# Side-chain swaps in an antibody Fv modelled against ribosome-recycling factor

The target was ribosome-recycling factor from Candidatus Azambacteria.

Target sequence: MHQSELKHMREQMEKTVEHFKSETASLRTGRASPALVEGIVVEYYGQTMPLVQVASISSPSSQMLVIQPWDKNALEPIQKAILQSPLGIAPIVDKDIIRLTLPSLTEERRAGLIKLLDQKVEEARIAIRQEREDAMRKVQKMKEEGTLREDDFFKVKTEIQKIVDEFNNDKIKMLRDKKEKEIMTV

Starting Fv, with heavy (HC) and light (LC) chains each numbered sequentially: VH: EVQLQQSGPGLVKPSQTLSLTCAISGDSIDFVFLIWNWIRQSPSRGLEWLGRTYRDGKWKNDYAVSVKSRITINPDTSKNQFSLQLNSVTPEDTAVYYCARGPAILTWNPGPSPIDVWGQGTMVTVSS VL: QAVVTQPASVSGSPGQSITISCTGTSSNIGSYNFVSWYQQHPGKAPKLIIYEVSKRPSGISYRFSGSKSGNTASLTISGLQAEDEANYYCSSYSGGYSFGGGTKVTVL

Structure prediction before any mutation:
Amino acid sequence: MHQSELKHMREQMEKTVEHFKSETASLRTGRASPALVEGIVVEYYGQTMPLVQVASISSPSSQMLVIQPWDKNALEPIQKAILQSPLGIAPIVDKDIIRLTLPSLTEERRAGLIKLLDQKVEEARIAIRQEREDAMRKVQKMKEEGTLREDDFFKVKTEIQKIVDEFNNDKIKMLRDKKEKEIMTV
Amino acid sequence: EVQLQQSGPGLVKPSQTLSLTCAISGDSIDFVFLIWNWIRQSPSRGLEWLGRTYRDGKWKNDYAVSVKSRITINPDTSKNQFSLQLNSVTPEDTAVYYCARGPAILTWNPGPSPIDVWGQGTMVTVSS
Amino acid sequence: QAVVTQPASVSGSPGQSITISCTGTSSNIGSYNFVSWYQQHPGKAPKLIIYEVSKRPSGISYRFSGSKSGNTASLTISGLQAEDEANYYCSSYSGGYSFGGGTKVTVL
Repeated sequence: MHQSELKHMREQMEKTVEHFKSETASLRTGRASPALVEGIVVEYYGQTMPLVQVASISSPSSQMLVIQPWDKNALEPIQKAILQSPLGIAPIVDKDIIRLTLPSLTEERRAGLIKLLDQKVEEARIAIRQEREDAMRKVQKMKEEGTLREDDFFKVKTEIQKIVDEFNNDKIKMLRDKKEKEIMTV
Repeated sequence: EVQLQQSGPGLVKPSQTLSLTCAISGDSIDFVFLIWNWIRQSPSRGLEWLGRTYRDGKWKNDYAVSVKSRITINPDTSKNQFSLQLNSVTPEDTAVYYCARGPAILTWNPGPSPIDVWGQGTMVTVSS
Repeated sequence: QAVVTQPASVSGSPGQSITISCTGTSSNIGSYNFVSWYQQHPGKAPKLIIYEVSKRPSGISYRFSGSKSGNTASLTISGLQAEDEANYYCSSYSGGYSFGGGTKVTVL
């Protein structure tokens, strides 16, 4: 019976970790990905079509995209489309390819991303604390009703704290540190 | 919790300057990934974005083409506020004016940020 | 400068799902995933309910979902409730923000 309360607490904390992963994935680190440009619309021979349909797109490094048109007559239309896009990056033509170099993070922006990350960490830790308090309240009630012996109550209380430490240190902190390293290397 | 509190006069005569101020609590106006917007809403025009100010090494502004010649948005970091000035108003400028916050979505520019926190709105009537 | 178009009204009964469309062009909706949806009750400021086409801010019910196909973004409200009766606006970006004209949702 008290094991189902521990299972429930762990399930809620897993939801908190998944929410945290989703929130930190939305923090943009400025790393190059074909997805940044695939949907840019290019006017080509009187038709409009996505960039991915008129060129191959690759990311040879974390800060560079290379766009190779199927037809070199698409070079100028692709340049125009990228310049008109909300990306704010000037394309450079090199023979038959277009290079996009993403700007490096400034120190001010890097510090700003770390601040946003740590705000998300604190939100996750608050949620974990709330799940602990909810579980503790239920287990305390079981003790007061007599469905949980006092020695089992102390064992459950210790197990609750062990689970909380696992989620804070082995999950949230590990994910935070990984994201911090991504931010520091861009 | 982030809150935006607007202030300014609700009645402005034609040809005068409309001035509104937005006070920010729970955030710092100069945080590099926050963008500070003014939007207005009227029955005839619906929701209309007017412009934004943001920090990118220095303070920068983007203004809607429709008001670019008449609008100024100024940050005031010492008061944690930003203002709207709209010159030479006409009755067509009658609207509810909102200040609003948006998070930047690109790391190298503000991009097309969503507008996630809105002030309460200020009804401004332009009439004689 | 770019215009996005919404239906003037949509109605549904409690518990039903409704969908609101937001149609633009390839340059404002088709090319990028920067569509947002706002809910506005009478006398209140707009409230962001969906951003980047399909993402929900913290505190927004899972009953709200967003999607995009071609140049049309969609907001779906499942399990329609009385408090969902409001105006709903989409927004897009092309050199500036463009808001749709709004869709009044009526709960029958």

All structures and binding outcomes described here came from computational prediction rather than measurement.

## The HC CDR3 loop and adjacent LC residues

The first step changed HC Leu106, which only grazed the target's Arg28, Pro86 and Leu87, to Phe. The swap was predicted to favor binding strongly, and the result became the parent sequence, the best design so far and the basis for further swaps. The ring settled against target Leu87, suggesting that a broad, flat side chain covered this nonpolar patch better than leucine.

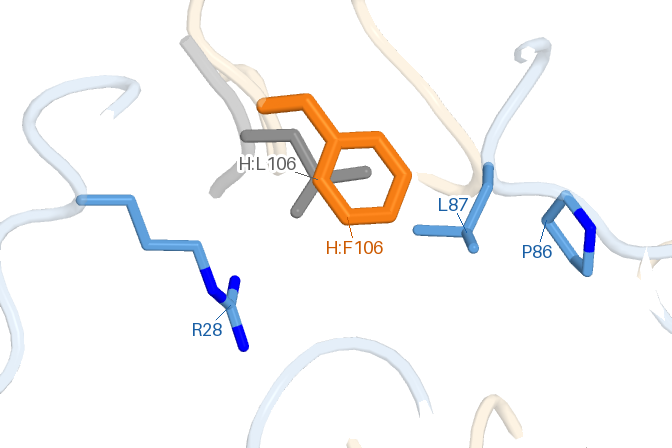
HC Leu106 to Phe beside target Arg28, Pro86 and Leu87, with the old side chain gray, the new one orange and target residues blue. Here and below, any dashes link polar atoms that lie close in one sampled model; the text follows the consensus of the predictions, so the two can differ.

The second step changed HC Trp108 to Phe. The tryptophan had rested against target Leu36, Ile89, Leu102 and Pro103 and hydrogen-bonded to the Leu87 backbone. The prediction, in short, was much worse binding than the parent sequence. Phenylalanine retained most of the packing but lost Leu36 and that hydrogen bond, so the pocket probably needed the indole's size, its NH donor, or both.

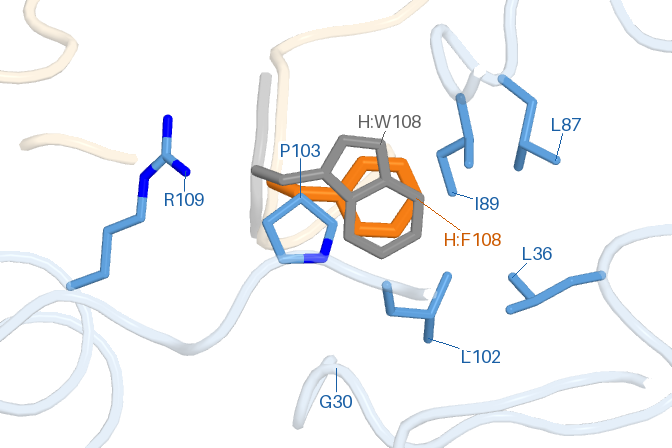
HC Trp108 to Phe among target Leu36, Leu87, Ile89, Leu102 and Pro103.

The third step paired HC Thr107 to Pro with LC Phe34 to Ile. The threonine had contacted target Thr29, Gly30, Leu105 and Leu113, and the phenylalanine Pro86. The computed call was a gain, and both swaps entered the parent sequence. Proline kept the backbone hydrogen bond to target Arg109 and traded Gly30 for Arg28, while isoleucine only brushed Pro86. LC Tyr32 now bonded to the target's Leu36 backbone. Proline may have stiffened the loop favorably, although neither swap was tested alone.

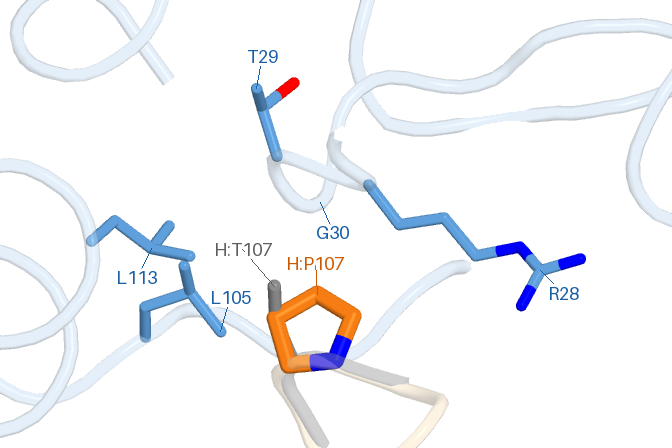
HC Thr107 to Pro beside target Arg28, Thr29, Gly30, Leu105 and Leu113.

The fourth step combined HC Pro112 to Val, LC Gly30 to Ile and LC Ser31 to Tyr. The proline had lain against target Pro86, the glycine had skimmed Val41, and the serine had lightly touched residues including Gly39 and Gln84. This variant likely ranked below the parent sequence as a binder. Valine kept Pro86, tyrosine met Val41 and isoleucine made no lasting contact. The backbone hydrogen bond from HC Asn109 shifted from target Leu87 to Pro86, hinting that the swaps had disturbed the loops' fit.

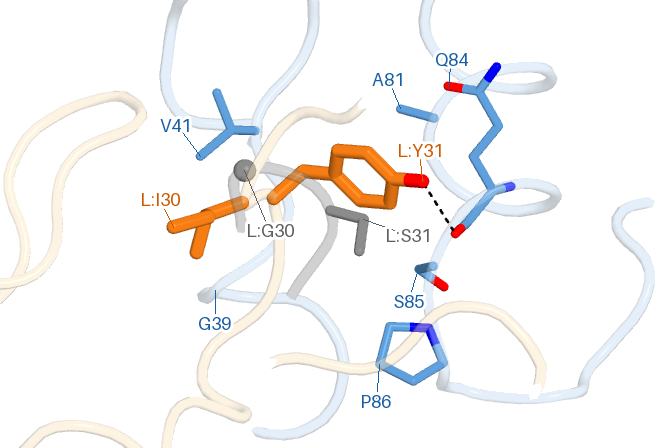
LC Ser31 to Tyr and LC Gly30 to Ile near target Gly39, Val41, Gln84 and Pro86.

The fifth step introduced HC Pro107 to Leu, LC Ser26 to Ala and LC Tyr32 to Phe. The proline had occupied the site by target Thr29 and Leu105, the serine had hydrogen-bonded to Glu43, and the tyrosine had bonded to the Leu36 backbone. The binder was expected to hold the target more loosely than the parent sequence did. Leucine preserved proline's contacts, but both hydroxyl-bearing residues lost their bonds, and the salt bridge from LC Glu52 to target Arg28 disappeared. Either these polar losses or a more flexible loop could have been responsible.

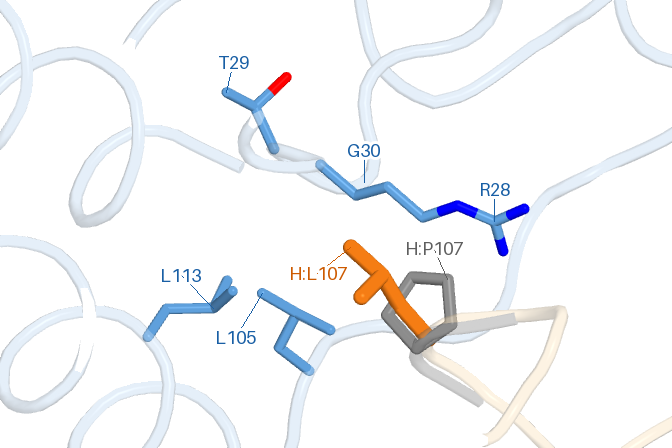
HC Pro107 to Leu beside target Arg28, Thr29, Gly30, Leu105 and Leu113.

The sixth step changed HC Phe106, then against target Pro86 and Leu87, to Met. The modelled verdict was impaired binding. Methionine held only Leu87, and LC Tyr32 lost its bond to target Leu36. Together with the earlier leucine, this suggested that the site preferred a rigid aromatic face to hydrophobicity alone.

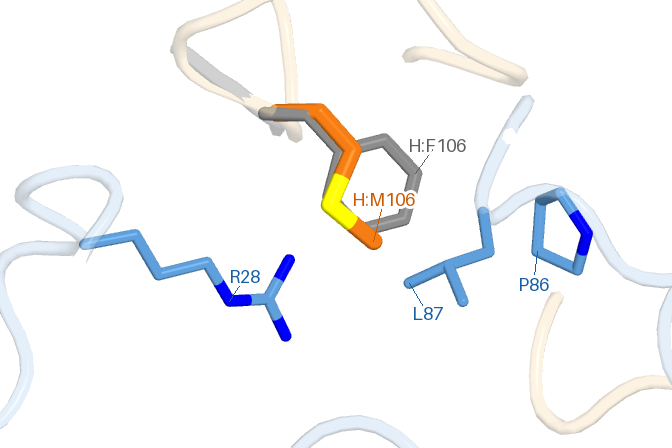
HC Phe106 to Met beside target Arg28, Pro86 and Leu87.

## LC CDR2 and the margins of the interface

The seventh step changed LC Glu52, the salt-bridge partner of target Arg28, to Tyr. This was predicted to disfavor binding. Tyrosine reached target Pro86 instead, but that packing apparently could not replace a carboxylate opposite the arginine.

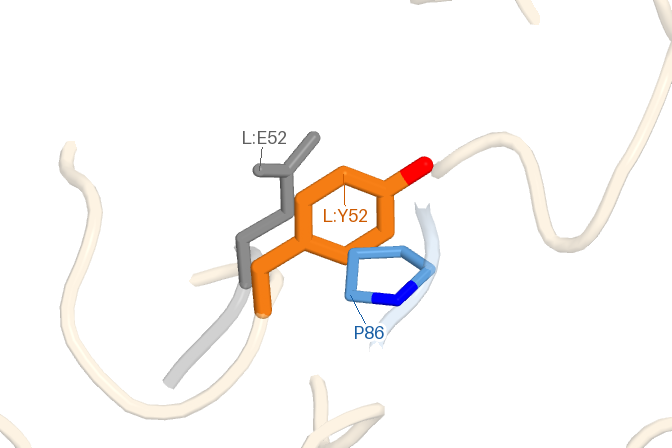
LC Glu52 to Tyr near target Pro86, with the old binder laid onto the new pose.

The eighth step made three swaps at positions without steady target contact: HC Leu34 to Asn, HC Pro103 to Arg and HC Pro110 to Met. Better binding was the likely result, and all three joined the parent sequence. Asparagine stayed clear of the target, while arginine grazed its Leu116 and methionine its Arg109. HC Asn109 added a bond to the target's Pro86 backbone, and LC Ile34 closed onto the same residue. The new side chains' contacts explained little; removing two prolines may have let the loop settle.

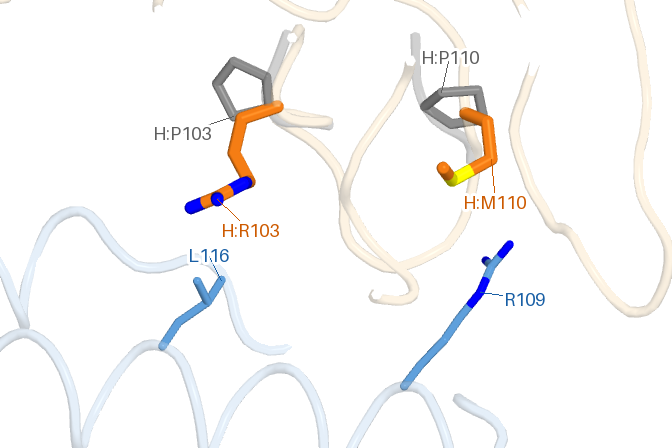
HC Pro103 to Arg and HC Pro110 to Met near target Arg109 and Leu116.

The ninth step combined HC Arg55 to Lys, HC Phe106 to Asn and LC Asn33 to Pro. The arginine had formed a salt bridge with target Glu108, the phenylalanine had covered Arg28, Pro86 and Leu87, and the asparagine had brushed Gly39. The predicted call was a loss against the parent sequence. Lysine did not sustain the bridge despite its charge, HC Asn106 exchanged packing for a hydrogen bond to target Arg28, and proline still only brushed Gly39. The lost bridge and lost ring were both plausible causes.

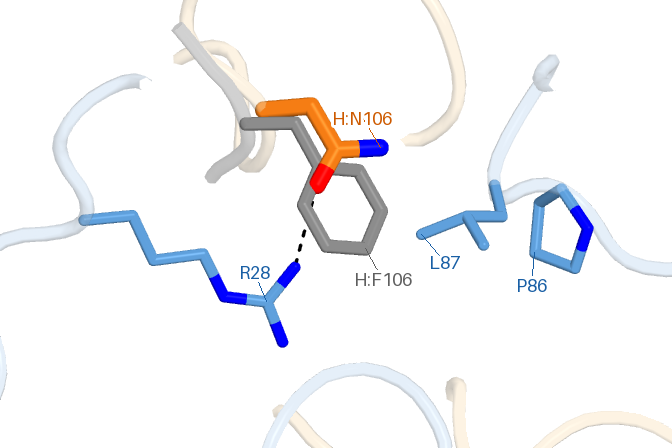
HC Phe106 to Asn beside target Arg28, Pro86 and Leu87.

The tenth step changed LC Gly95, which had no stable target contact, to Arg. The variant likely ranked alongside the parent sequence and was not carried forward. Arginine found no partner either, which probably explained the indifference.

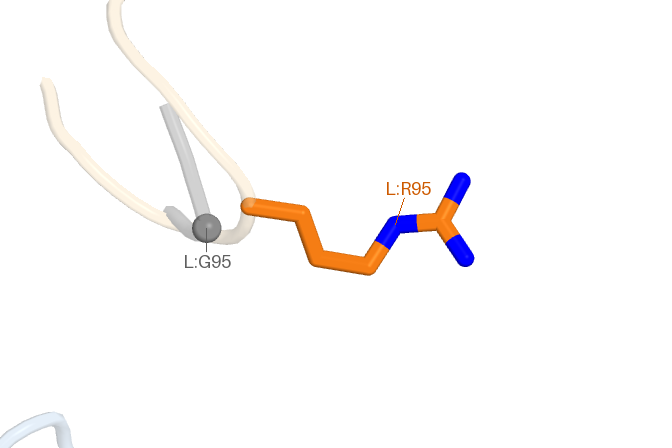
LC Gly95 to Arg, with no target residue close enough to be drawn.

## Contacts around target Pro86 and the Glu108 to Leu116 helix

The eleventh step introduced HC Ile105 to His, HC Pro112 to Gly and LC Tyr32 to Arg. The isoleucine's backbone had bonded to target Arg28, the proline had met Pro86, and the tyrosine had spanned Leu36, Ile40, Pro86 and Leu87. The modelled grip was far looser than that of the parent sequence. Histidine merely skimmed Arg28, glycine lost contact, and arginine only grazed target Leu83 and Gln84. HC Trp108 and HC Asn109 each lost a hydrogen bond, suggesting that uncovering this nonpolar patch also unsettled the central loop.

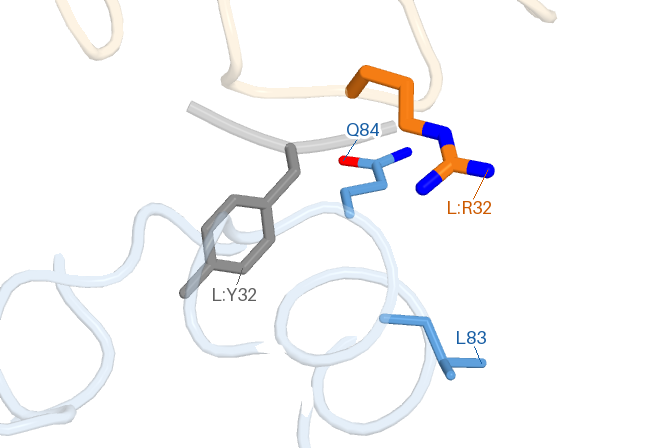
LC Tyr32 to Arg near target Leu83 and Gln84, with the old binder laid onto the new pose.

The twelfth step paired HC Phe31 to Arg with HC Phe33 to His. Between them, the rings had covered Arg109, Gly112, Leu113, Lys115 and Leu116 on the target helix. The computed verdict was severe impairment. Arginine retained only a glancing contact with the like-charged Lys115, and histidine lost Arg109. Glycine's lack of a side chain leaves a flat space on a helix, which nonpolar rings probably filled better.

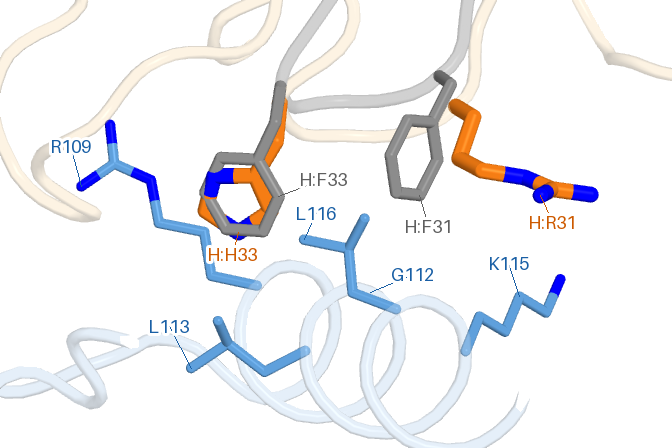
HC Phe31 to Arg and HC Phe33 to His against target Arg109, Gly112, Leu113, Lys115 and Leu116.

The thirteenth step changed HC Asp56, which formed a salt bridge with target Arg109, to Glu. Its predicted influence on binding was neutral, and the parent sequence stood. The bridge persisted, so the site appeared to tolerate either length of acidic side chain.

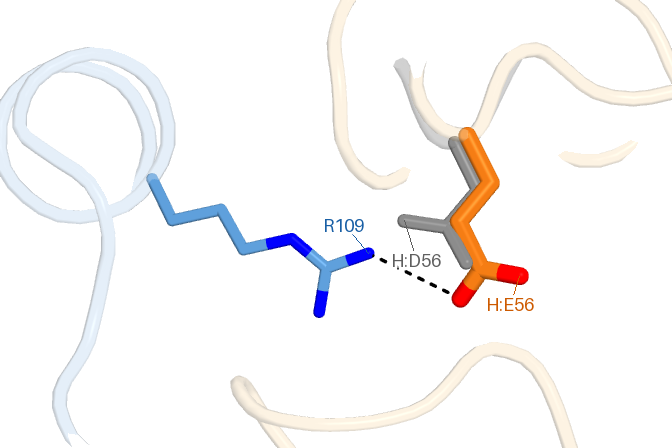
HC Asp56 to Glu opposite target Arg109.

The fourteenth step combined HC Phe33 to Tyr with HC Ile105 to Leu. The former had lain along the target helix, and the latter had bonded through its backbone to target Arg28. The prediction came to little or no change, and neither swap was kept. Leucine preserved that bond, while tyrosine kept the packing and added a hydrogen bond to the target's Arg109 backbone. HC Trp108 lost its own bond to that residue, possibly offsetting the addition.

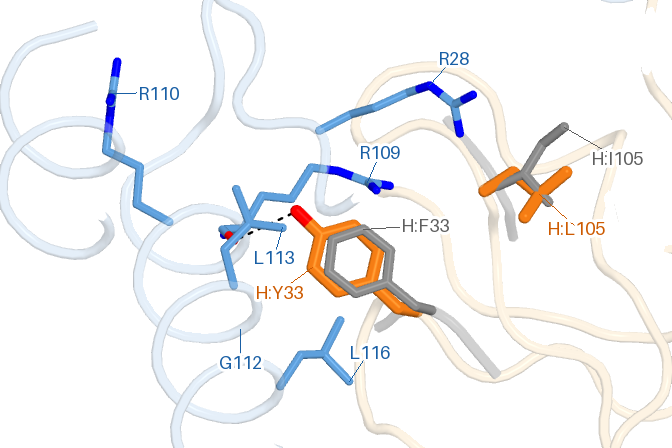
HC Phe33 to Tyr and HC Ile105 to Leu near target Arg28, Arg109, Gly112, Leu113 and Leu116.

The fifteenth step made HC Arg55 to Leu, HC Asp56 to Glu and LC Ile34 to Phe. The old residues had engaged target Glu108, Arg109 and Pro86, respectively. The modelled call was a loss against the parent sequence. Glutamate and phenylalanine kept their partners, but leucine abandoned Glu108, and HC Phe106 and HC Asn109 lost contacts with target Pro86. Since the glutamate had been neutral alone, the broken bridge or the bulkier LC residue was the likelier cause.

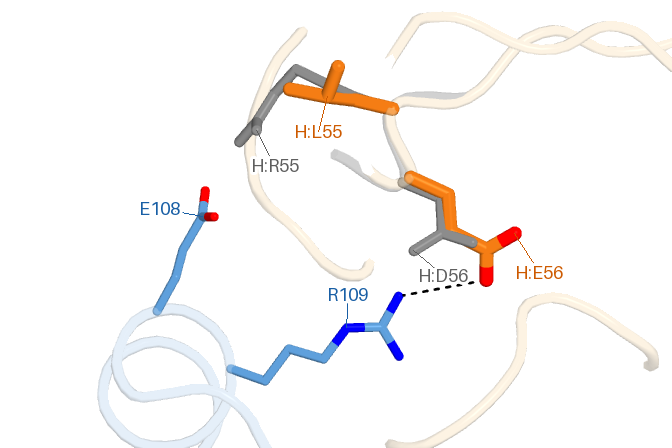
HC Arg55 to Leu and HC Asp56 to Glu opposite target Glu108 and Arg109.

## The interface as a whole

The best design arose at the eighth step and was predicted to bind far better than the start, with a confidently modelled interface. It carried HC Asn34, HC Arg103, HC Phe106, HC Pro107, HC Met110 and LC Ile34.

Final sequence: VH: EVQLQQSGPGLVKPSQTLSLTCAISGDSIDFVFNIWNWIRQSPSRGLEWLGRTYRDGKWKNDYAVSVKSRITINPDTSKNQFSLQLNSVTPEDTAVYYCARGRAIFPWNMGPSPIDVWGQGTMVTVSS VL: QAVVTQPASVSGSPGQSITISCTGTSSNIGSYNIVSWYQQHPGKAPKLIIYEVSKRPSGISYRFSGSKSGNTASLTISGLQAEDEANYYCSSYSGGYSFGGGTKVTVL

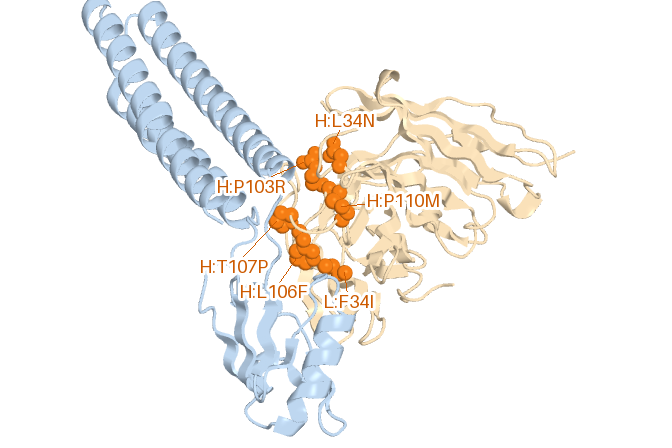
The final complex, with the target pale blue, the binder pale orange and side chains differing from the start as orange spheres.

The predictions favored aromatic coverage of the target's nonpolar surfaces. Single swaps supported tryptophan at HC 108, in the pocket formed by target Leu36, Ile89, Leu102 and Pro103, and phenylalanine at HC 106, over Pro86 and Leu87. Combined swaps pointed less directly to phenylalanine at HC 31 and phenylalanine or tyrosine at HC 33 against the helix, tyrosine at LC 32, and proline at HC 107 and HC 112.

Around this core, the models favored complementary charges: glutamate at LC 52 for target Arg28, either acid at HC 56 for Arg109 and, less certainly, arginine at HC 55 for Glu108. They argued against shrinking the tryptophan, replacing the key rings with flexible or polar side chains, and giving up a salt bridge for extra packing.